# Side-chain replacements in a nanobody against a DUF2922 protein

A phenylalanine in a loop just beyond an alanine-rich helix is the only aromatic residue of the site considered here. It belongs to the target, a bacterial DUF2922 domain-containing protein, of which the sequence shown may be a single domain. The binder is a 118-residue nanobody. All structures and binding outcomes are computed rather than measured.

Target sequence: MAKSLEMTFQTEMGKQTKLSVDSPKEPIDQAAVKAAMEQIIAASAFDGNGGDLVSAKGARLVERNVTDYELV

Starting nanobody: QWQLVESGGGLVQAGGSLRLSCTASGFPISEAMTGWYRQTAGNEREWVAFILINGMIIYADSVKGRFTISRDNAKNTVYLQMNSLKPEDTAVYYCAAQDPRYRNYRHWGQGTPVTVSS

Predicted complex (target, then binder):
């Protein structure tokens, strides 16, 4: 299954917004992720609901798996 | 002096494809976050796709799965492959490079217009 690196930021108005990298290079280099998030904040180019991005809240590697059950 | 020159815009029918190019001079594109914005009439420029200095790529939700950004460091060029184009993608597309020496400072190309007809 394809994975996504979700980066969560806090905005000026105290809300959170996410940016994602599809199919990130593994293993995840935490220092590289931190540096990327700081670069994104400094760029001031990716504002969401709640204004500019002001801090990095965290990052996670996400993979969605689905199993369907037939209820007969 | 940092310069960016876009090319590849034009008229295309919905469902079609275009490839935009942006050639930089005065700096290596590998040393700056570079990518694309677009602007529709009456609106502010909105970001579309960027390549970070470390090579990570981010896309706006409206273009994910349809647009692909890439760069060729040897040619000092950034590309935007736009597939499955929609009339909503009609805009002037601008190449941009974030100057790492300053906060919130971007160098811009002159823009290349893209029109997607239905």
């Amino acid at each position: 299954m394809a994975k996504s690196l979700e980066m969560t930021f806090q905005t000026e108005m105290g809300k959170q917004t996410k940016l994602s990298v599809d199919s990130p290079k593994e293993p995840i280099d935490q220092a590289a992720v931190k540096a990327a998030m700081e670069q994104i904040i400094a760029a001031s180019a990716f504002d969401g609901n709640g204004g500019d991005l002001v801090s990095a809240k965290g990052a996670r590697l996400v993979e969605r798996n689905v199993t369907d059950y037939e209820l007969v | 002096q940092w310069q960016l020159v876009e090319s590849g815009g034009g008229l295309v029918q919905a469902g079609g494809s275009l490839r935009l190019s942006c050639t930089a001079s005065g700096f290596p594109i590998s040393e700056a976050m570079t990518g694309w914005y677009r602007q529709t009439a009456g609106n502010e420029r909105e970001w579309v796709a960027f390549i970070l200095i470390n090579g990570m790529i981010i896309y706006a939700d409206s273009v994910k799965g349809r647009f692909t950004i890439s760069r060729d460091n040897a040619k000092n060029t950034v590309y935007l492959q736009m597939n499955s184009l929609k009339p909503e993608d009609t805009a002037v597309y601008y190449c941009a490079a974030q100057d790492p020496r300053y906060r919130n400072y971007r160098h811009w190309g002159q823009g290349t217009p893209v029109t997607v007809s239905s």

Numbering is sequential along each chain and follows no antibody scheme. In the starting model, binder Met33 (CDR1), Trp47 (framework), Phe50 and Ile58 (both CDR2) surround that phenylalanine, target Phe46. Binder Leu52 and Ile53 lie along the helix, while CDR3 meets its end. Each round modifies the running best, initially this design.

## Round 1: Met56Ile

Isoleucine replaces binder Met56, which rests against target Val21. The predicted association is disfavored relative to the running best. The variant cannot be placed reliably, but a shorter, β-branched side chain may fit less well than flexible methionine.

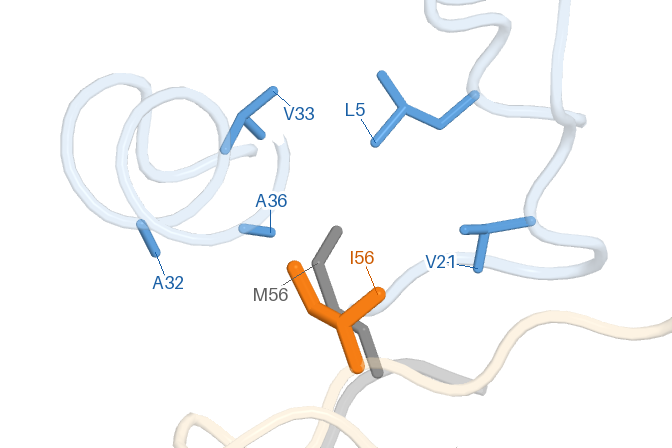
Met56Ile near target Leu5, Val21, Ala32, Val33 and Ala36, with the old side chain gray, the new one orange and target residues blue. The close-ups each come from a single predicted structure, whose polar contacts are dashed; some don't hold up in repeat predictions, and the text doesn't count them.

## Round 2: Met33Lys, Ile53Tyr, Met56Ile and Arg103Ile

Binder Met33 touches target Gln39, Ala43 and Phe46, Ile53 holds target Gln39, Met56 meets target Val21, and Arg103 grazes target Ile41 and Ala42. Our model estimates that replacing all four greatly diminishes binding. No dependable pose emerges. Burying a lysine beside target Phe46 is plausibly costly, although Met56Ile is already unfavorable alone.

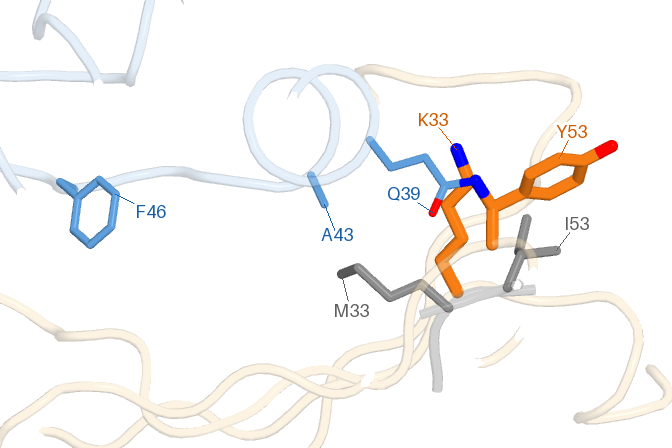
Met33Lys and Ile53Tyr with target Gln39, Ala43 and Phe46.

## Round 3: Phe50Gly

This replacement removes the binder's Phe50 ring from beside target Phe46. The variant is predicted to underperform the running best. Its placement is uncertain, but glycine probably leaves a cavity in the nonpolar cluster and may loosen the binder's own strand.

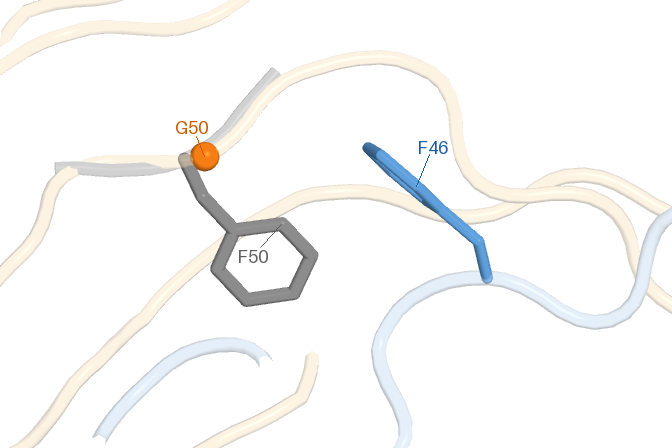
Phe50Gly beside target Phe46.

## Round 4: Asn54Lys

Binder Asn54 only brushes target Ala32 and Ala36. Asn54Lys is expected to weaken binding. The lysine finds no lasting partner, although binder Met56 gains contact with target Met7 and Ala36. These contacts do not explain the loss; a long, charged side chain may be unwelcome beside this nonpolar stretch of helix.

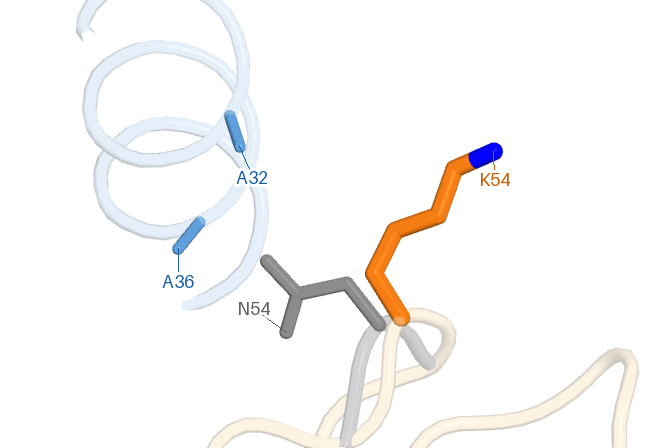
Asn54Lys near target Ala32 and Ala36.

## Round 5: Ile53Thr

Binder Ile53 lies against target Gln39 and shares a backbone hydrogen bond with it. With Ile53Thr, the modelled association is on par with the running best. Threonine keeps both interactions and adds a hydrogen bond to the glutamine, while binder Tyr37 reaches target Ala45 and binder Met56 reaches target Ala36. The added bond may merely repay the cost of displacing water. The starting design remains the running best.

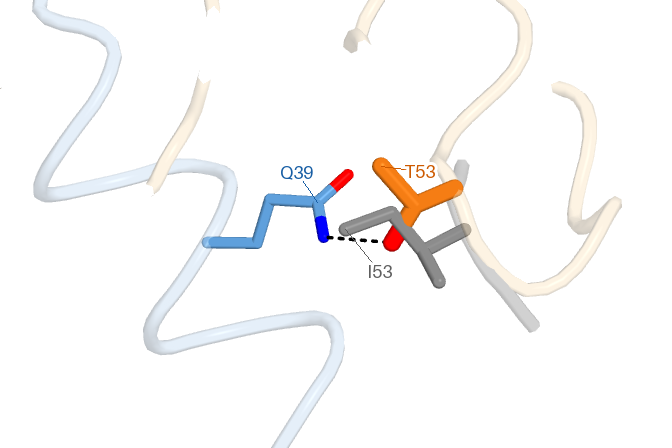
Ile53Thr beside target Gln39.

## Round 6: Asn104Gly

Binder Asn104, in CDR3, touches target Ser44 and makes a main-chain hydrogen bond with the backbone of target Ala42. Our model estimates that Asn104Gly boosts binding, and it is carried forward. Glycine loses the serine contact but retains the bond, which needs no side chain. Its conformational freedom may let the loop make that bond with less strain.

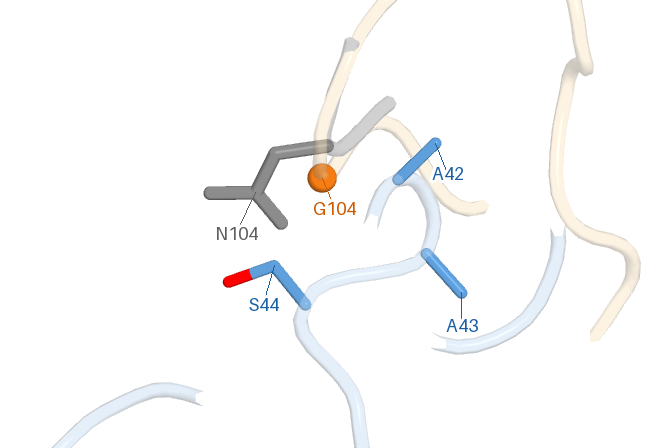
Asn104Gly with target Ala42, Ala43 and Ser44.

## Round 7: Ile53Val, Asn54Ala, Ile57Thr and Ile58Leu

In the binder's CDR2, Ile53 engages target Gln39 and Ile58 meets target Phe46, while Asn54 skims the helix and Ile57 skims target Ser20 and Val21. With all four replaced, the binder is predicted to outperform the running best and takes its place.

Binder Val53 keeps the glutamine interactions, Ala54 has no regular partner, Thr57 stays peripheral, and Leu58 meets target Ile40. Binder Phe50 gains target Ala45, and Met56 gains target Met7 and Ala36. Better nonpolar fit is a reasonable inference, but no single replacement can be credited.

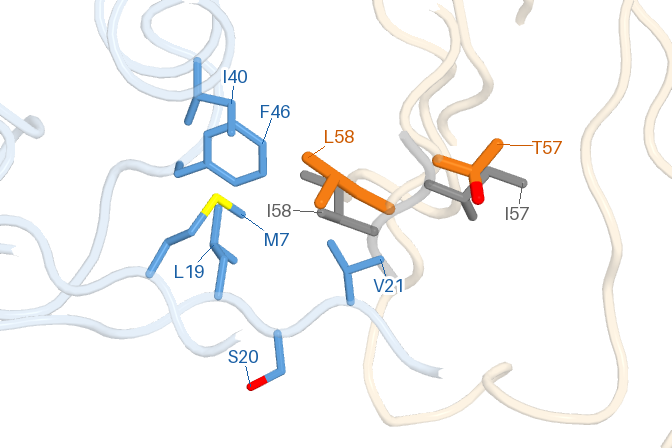
Ile58Leu and Ile57Thr with target Met7, Leu19, Ser20, Val21, Ile40 and Phe46.

## Round 8: Phe50Met, Arg103Lys, Gly104Tyr and Arg106Gly

Binder Arg103 now touches target Ala42, forms a salt bridge with target Asp52 and bonds to the backbone of target Leu53. Binder Phe50 covers target Ala45 and Phe46, and binder Gly104 and Arg106 bond to the backbone of target Ala42 and Ala43, respectively. Together the replacements are expected to weaken binding severely.

Binder Met50 shifts to target Ala43, Lys103 keeps only a glancing contact, and Tyr104 and Gly106 disengage. Losing the polar bonds around the helix end probably compounds the loss of the ring.

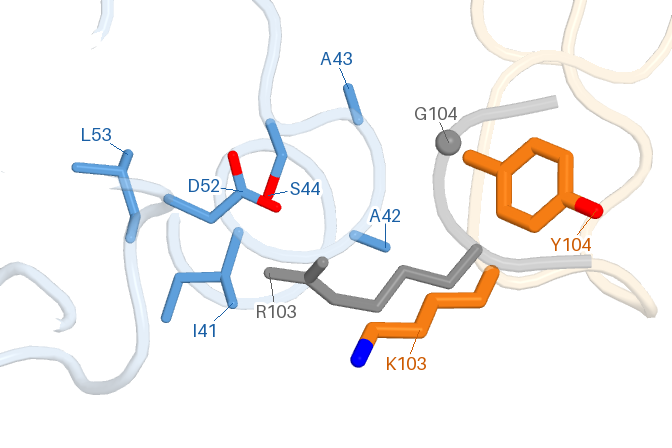
Arg103Lys and Gly104Tyr with target Ile41 to Ser44, Asp52 and Leu53.

## Round 9: Glu31Ser

Binder Glu31, in CDR1, has no persistent contact with the target. For the binder carrying Glu31Ser, the computed association matches the running best, which is retained. Serine is equally detached, and although binder Arg103 picks up target Ser44, position 31 appears to matter little.

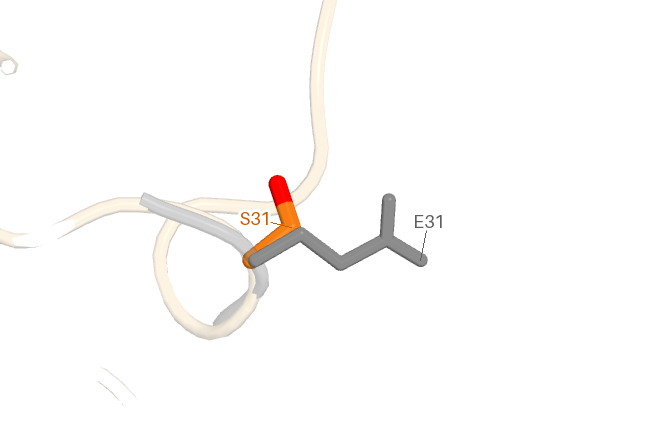
Glu31Ser, with no target residue near enough to draw.

## Round 10: Gly55Asp

Binder Gly55 likewise lacks a stable partner on the target. Our model estimates that Gly55Asp strengthens binding, and it joins the running best. The aspartate makes no lasting contact either, but binder Val53 gains target Ala35 and Ala36, and binder Met56 gains target Ala32. Binder Trp47, Phe50 and Met56 release target Leu19, Ala45 and Met7, respectively. The effect seems indirect, perhaps a settling of CDR2 toward the helix.

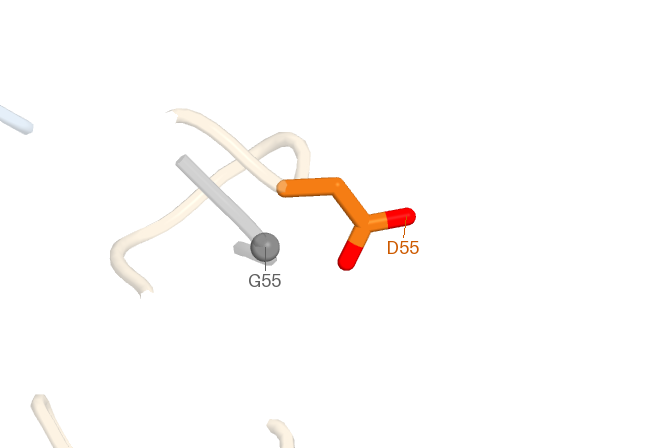
Gly55Asp, with no target residue close enough to show.

## Round 11: Phe50Val, Met56Tyr, Leu58Tyr and Arg106Leu

Binder Phe50 touches target Phe46; Met56 covers target Ala32, Val33 and Ala36; Leu58 sits among target Leu19, Ile40 and Phe46; and Arg106 bonds to target Ala43. With these four replaced, the binder is predicted to fall far short of the running best. No trustworthy complex results. The tyrosines may crowd the nonpolar patch, and leucine cannot offer a side-chain hydrogen bond.

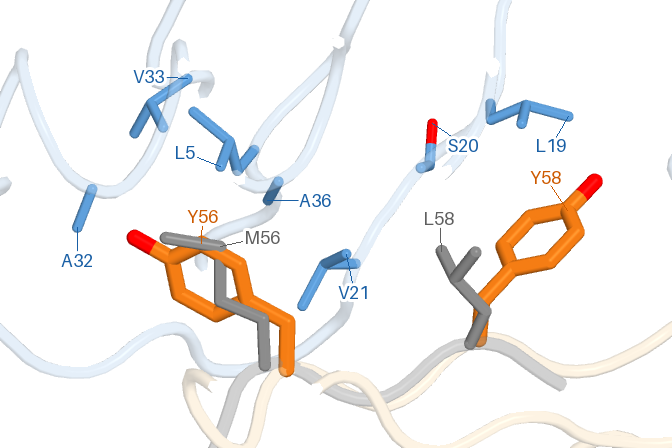
Met56Tyr and Leu58Tyr with target Leu5, Leu19 to Val21, Ala32, Val33 and Ala36.

## Round 12: Glu31Ser, Ala32Val, Thr57Pro and Arg101Gly

Binder Glu31 and Arg101 make no sustained contact, binder Ala32 grazes target Gln39, and Thr57 skims target Ser20 and Val21. The combined replacements are expected to weaken binding greatly. Their own contacts hardly change, yet binder Val53 loses target Ala35 and Ala36, and Met56 loses target Ala32. Proline may distort CDR2, or glycine may loosen CDR3; this round cannot separate the possibilities.

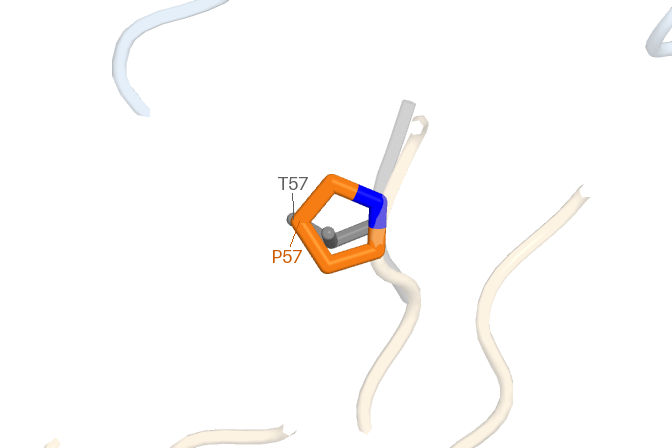
Thr57Pro, with no target residue within drawing range.

## Round 13: Phe50Val, Leu58Val and Gly104Phe

Binder Phe50 and Leu58 flank target Phe46, while Gly104 pairs with the backbone of target Ala42. With all three replaced, the predicted association is less favorable than that of the running best. Binder Val50 still meets the target's ring, but Val58 scarcely reaches the surface. Binder Phe104 loses the backbone bond, and Arg103 lets go of target Asp52 and Leu53. As in round 8, a bulky residue at 104 may displace CDR3.

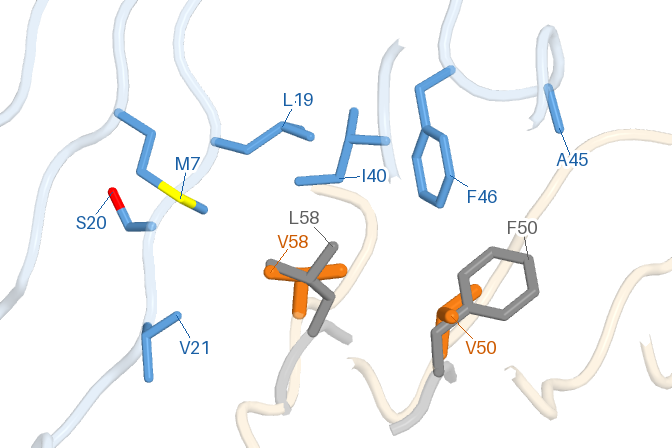
Leu58Val and Phe50Val with target Met7, Leu19 to Val21, Ile40, Ala45 and Phe46.

## Round 14: Leu58Asp, Gly104Asp and Arg106Asn

Binder Leu58 nestles against target Leu19, Ile40 and Phe46, and binder Gly104 and Arg106 bond to the helix end. Our model estimates that replacing them sharply diminishes binding. The pose is too uncertain to interpret, but a carboxylate at 58 would be expensive to bury among nonpolar neighbors, and the CDR3 changes may add to the penalty.

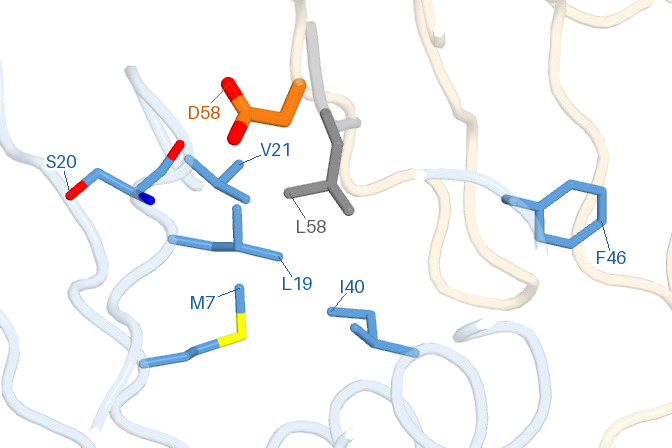
Leu58Asp with target Met7, Leu19 to Val21, Ile40 and Phe46.

## Round 15: Arg106Tyr

Binder Arg106 hydrogen-bonds to the backbone of target Ala43. With Arg106Tyr, the binder is predicted to perform like the running best, which stands. Tyrosine preserves the bond and also leans on the alanine. Binder Phe50 gains target Ala45 and Gln98 gains target Ala42, but binder Met33 loses target Phe46. These shifts may cancel, and the positive charge at 106 appears dispensable.

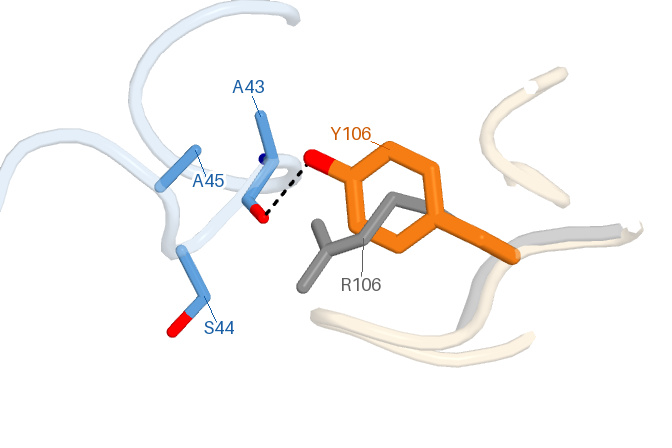
Arg106Tyr with target Ala43, Ser44 and Ala45.

## Round 16: Leu58His, Gln98Val, Arg103Tyr and Arg106Phe

Binder Leu58 occupies the nonpolar patch, Gln98 and Arg106 engage target Ala43, and Arg103 links target Asp52 with the backbone of target Ile41 and Leu53. Replacing the four is expected to weaken binding by a wide margin.

Binder His58 bonds to the backbone of target Ser20 but leaves target Ile40, while Val98 still meets target Ala43. Binder Tyr103 and Phe106 lie against the helix end and loop without the arginines' polar bonds, a loss that packing probably cannot offset.

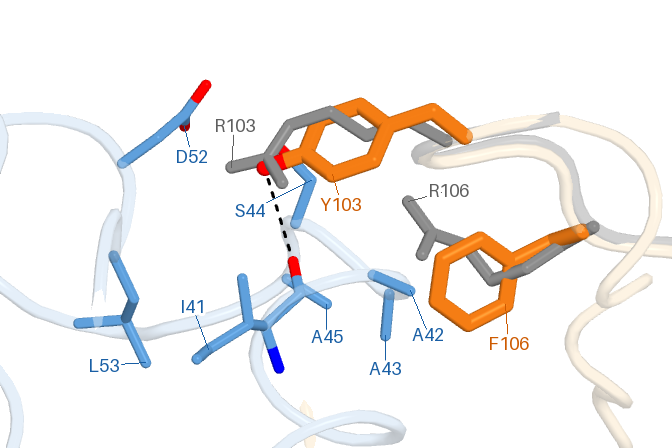
Arg103Tyr and Arg106Phe with target Ile41 to Ala45, Asp52 and Leu53.

## Round 17: Glu31Ser, Ala32Val, Gln98Thr and Arg106His

Binder Glu31 is unengaged, binder Ala32 brushes target Gln39, and binder Gln98 and Arg106 meet target Ala43. With these replacements, the computed association is level with the running best, and none is kept. Binder Thr98 and His106 both touch that alanine, and Phe50 gains target Ala45. Histidine also maintains the backbone hydrogen bond, which may be why it is tolerated.

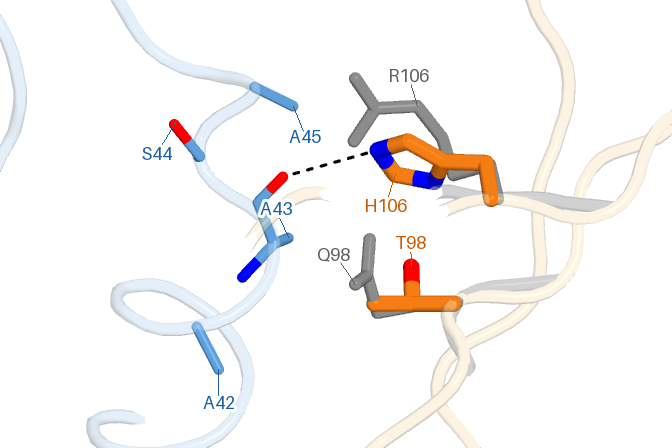
Arg106His and Gln98Thr with target Ala42 to Ala45.

## Round 18: Ala32Val, Gln98Val and Arg106Tyr

Binder Ala32 again starts at the edge of target Gln39, with binder Gln98 and Arg106 on target Ala43. Our model estimates that the three replacements boost binding, and all are carried forward. The valines keep their predecessors' contacts, Tyr106 both bonds to and covers the alanine, and binder Met33 gains target Ile40. Since Arg106Tyr alone is neutral, the gain presumably needs one or both valines, perhaps through tighter nonpolar packing.

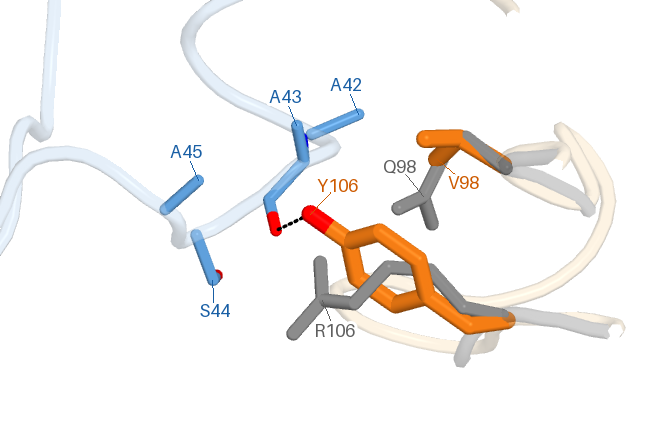
Arg106Tyr and Gln98Val with target Ala42 to Ala45.

## Round 19: Met33Ser

Binder Met33 now spans target Gln39, Ile40, Ala43 and Phe46. With Met33Ser, the binder is predicted to underperform the running best. Serine reaches only the glutamine, probably leaving a gap between helix and loop, and methionine stays.

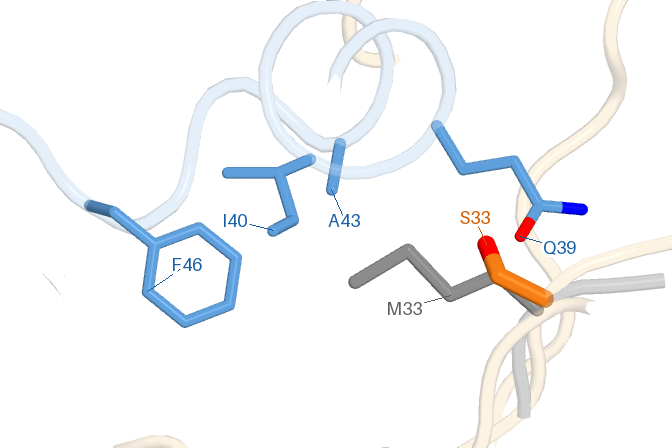
Met33Ser with target Gln39, Ile40, Ala43 and Phe46.

## The resulting design and the target's preferences

The best design overall comes from round 18 and is predicted to bind far better than the start, with a confidently modelled interface. It carries Ala32Val, Ile53Val, Asn54Ala, Gly55Asp, Ile57Thr, Ile58Leu, Gln98Val, Asn104Gly and Arg106Tyr.

Final nanobody: QWQLVESGGGLVQAGGSLRLSCTASGFPISEVMTGWYRQTAGNEREWVAFILVADMTLYADSVKGRFTISRDNAKNTVYLQMNSLKPEDTAVYYCAAVDPRYRGYYHWGQGTPVTVSS

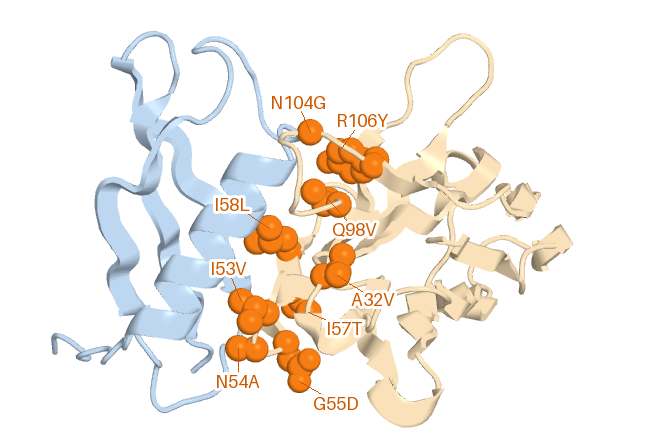
The final complex, with the target pale blue, the binder pale orange and side chains that differ from the start as orange spheres.

The predictions favor a nonpolar cradle for target Phe46, built from binder Met33, Trp47, Phe50 and Leu58, with Leu52, Val53 and a flexible Met56 extending it along the helix. At the helix end they favor polar bonds from the binder: arginine at 103 for target Asp52 and the neighboring backbone, glycine at 104 against target Ala42, and a hydrogen-bond donor at 106 for target Ala43, best as tyrosine accompanied by valines at 32 and 98. Aspartate at binder position 55 appears to help indirectly.

The predictions disfavor truncating binder residues 33 or 50, isoleucine at 56 and lysine at 54. On the weaker evidence of combined replacements, they also argue against short or polar residues at 58, bulk at 104, losing the polar bonds at 103 and 106, and backbone-altering changes at 57 or 101, even though those positions make little contact with the target.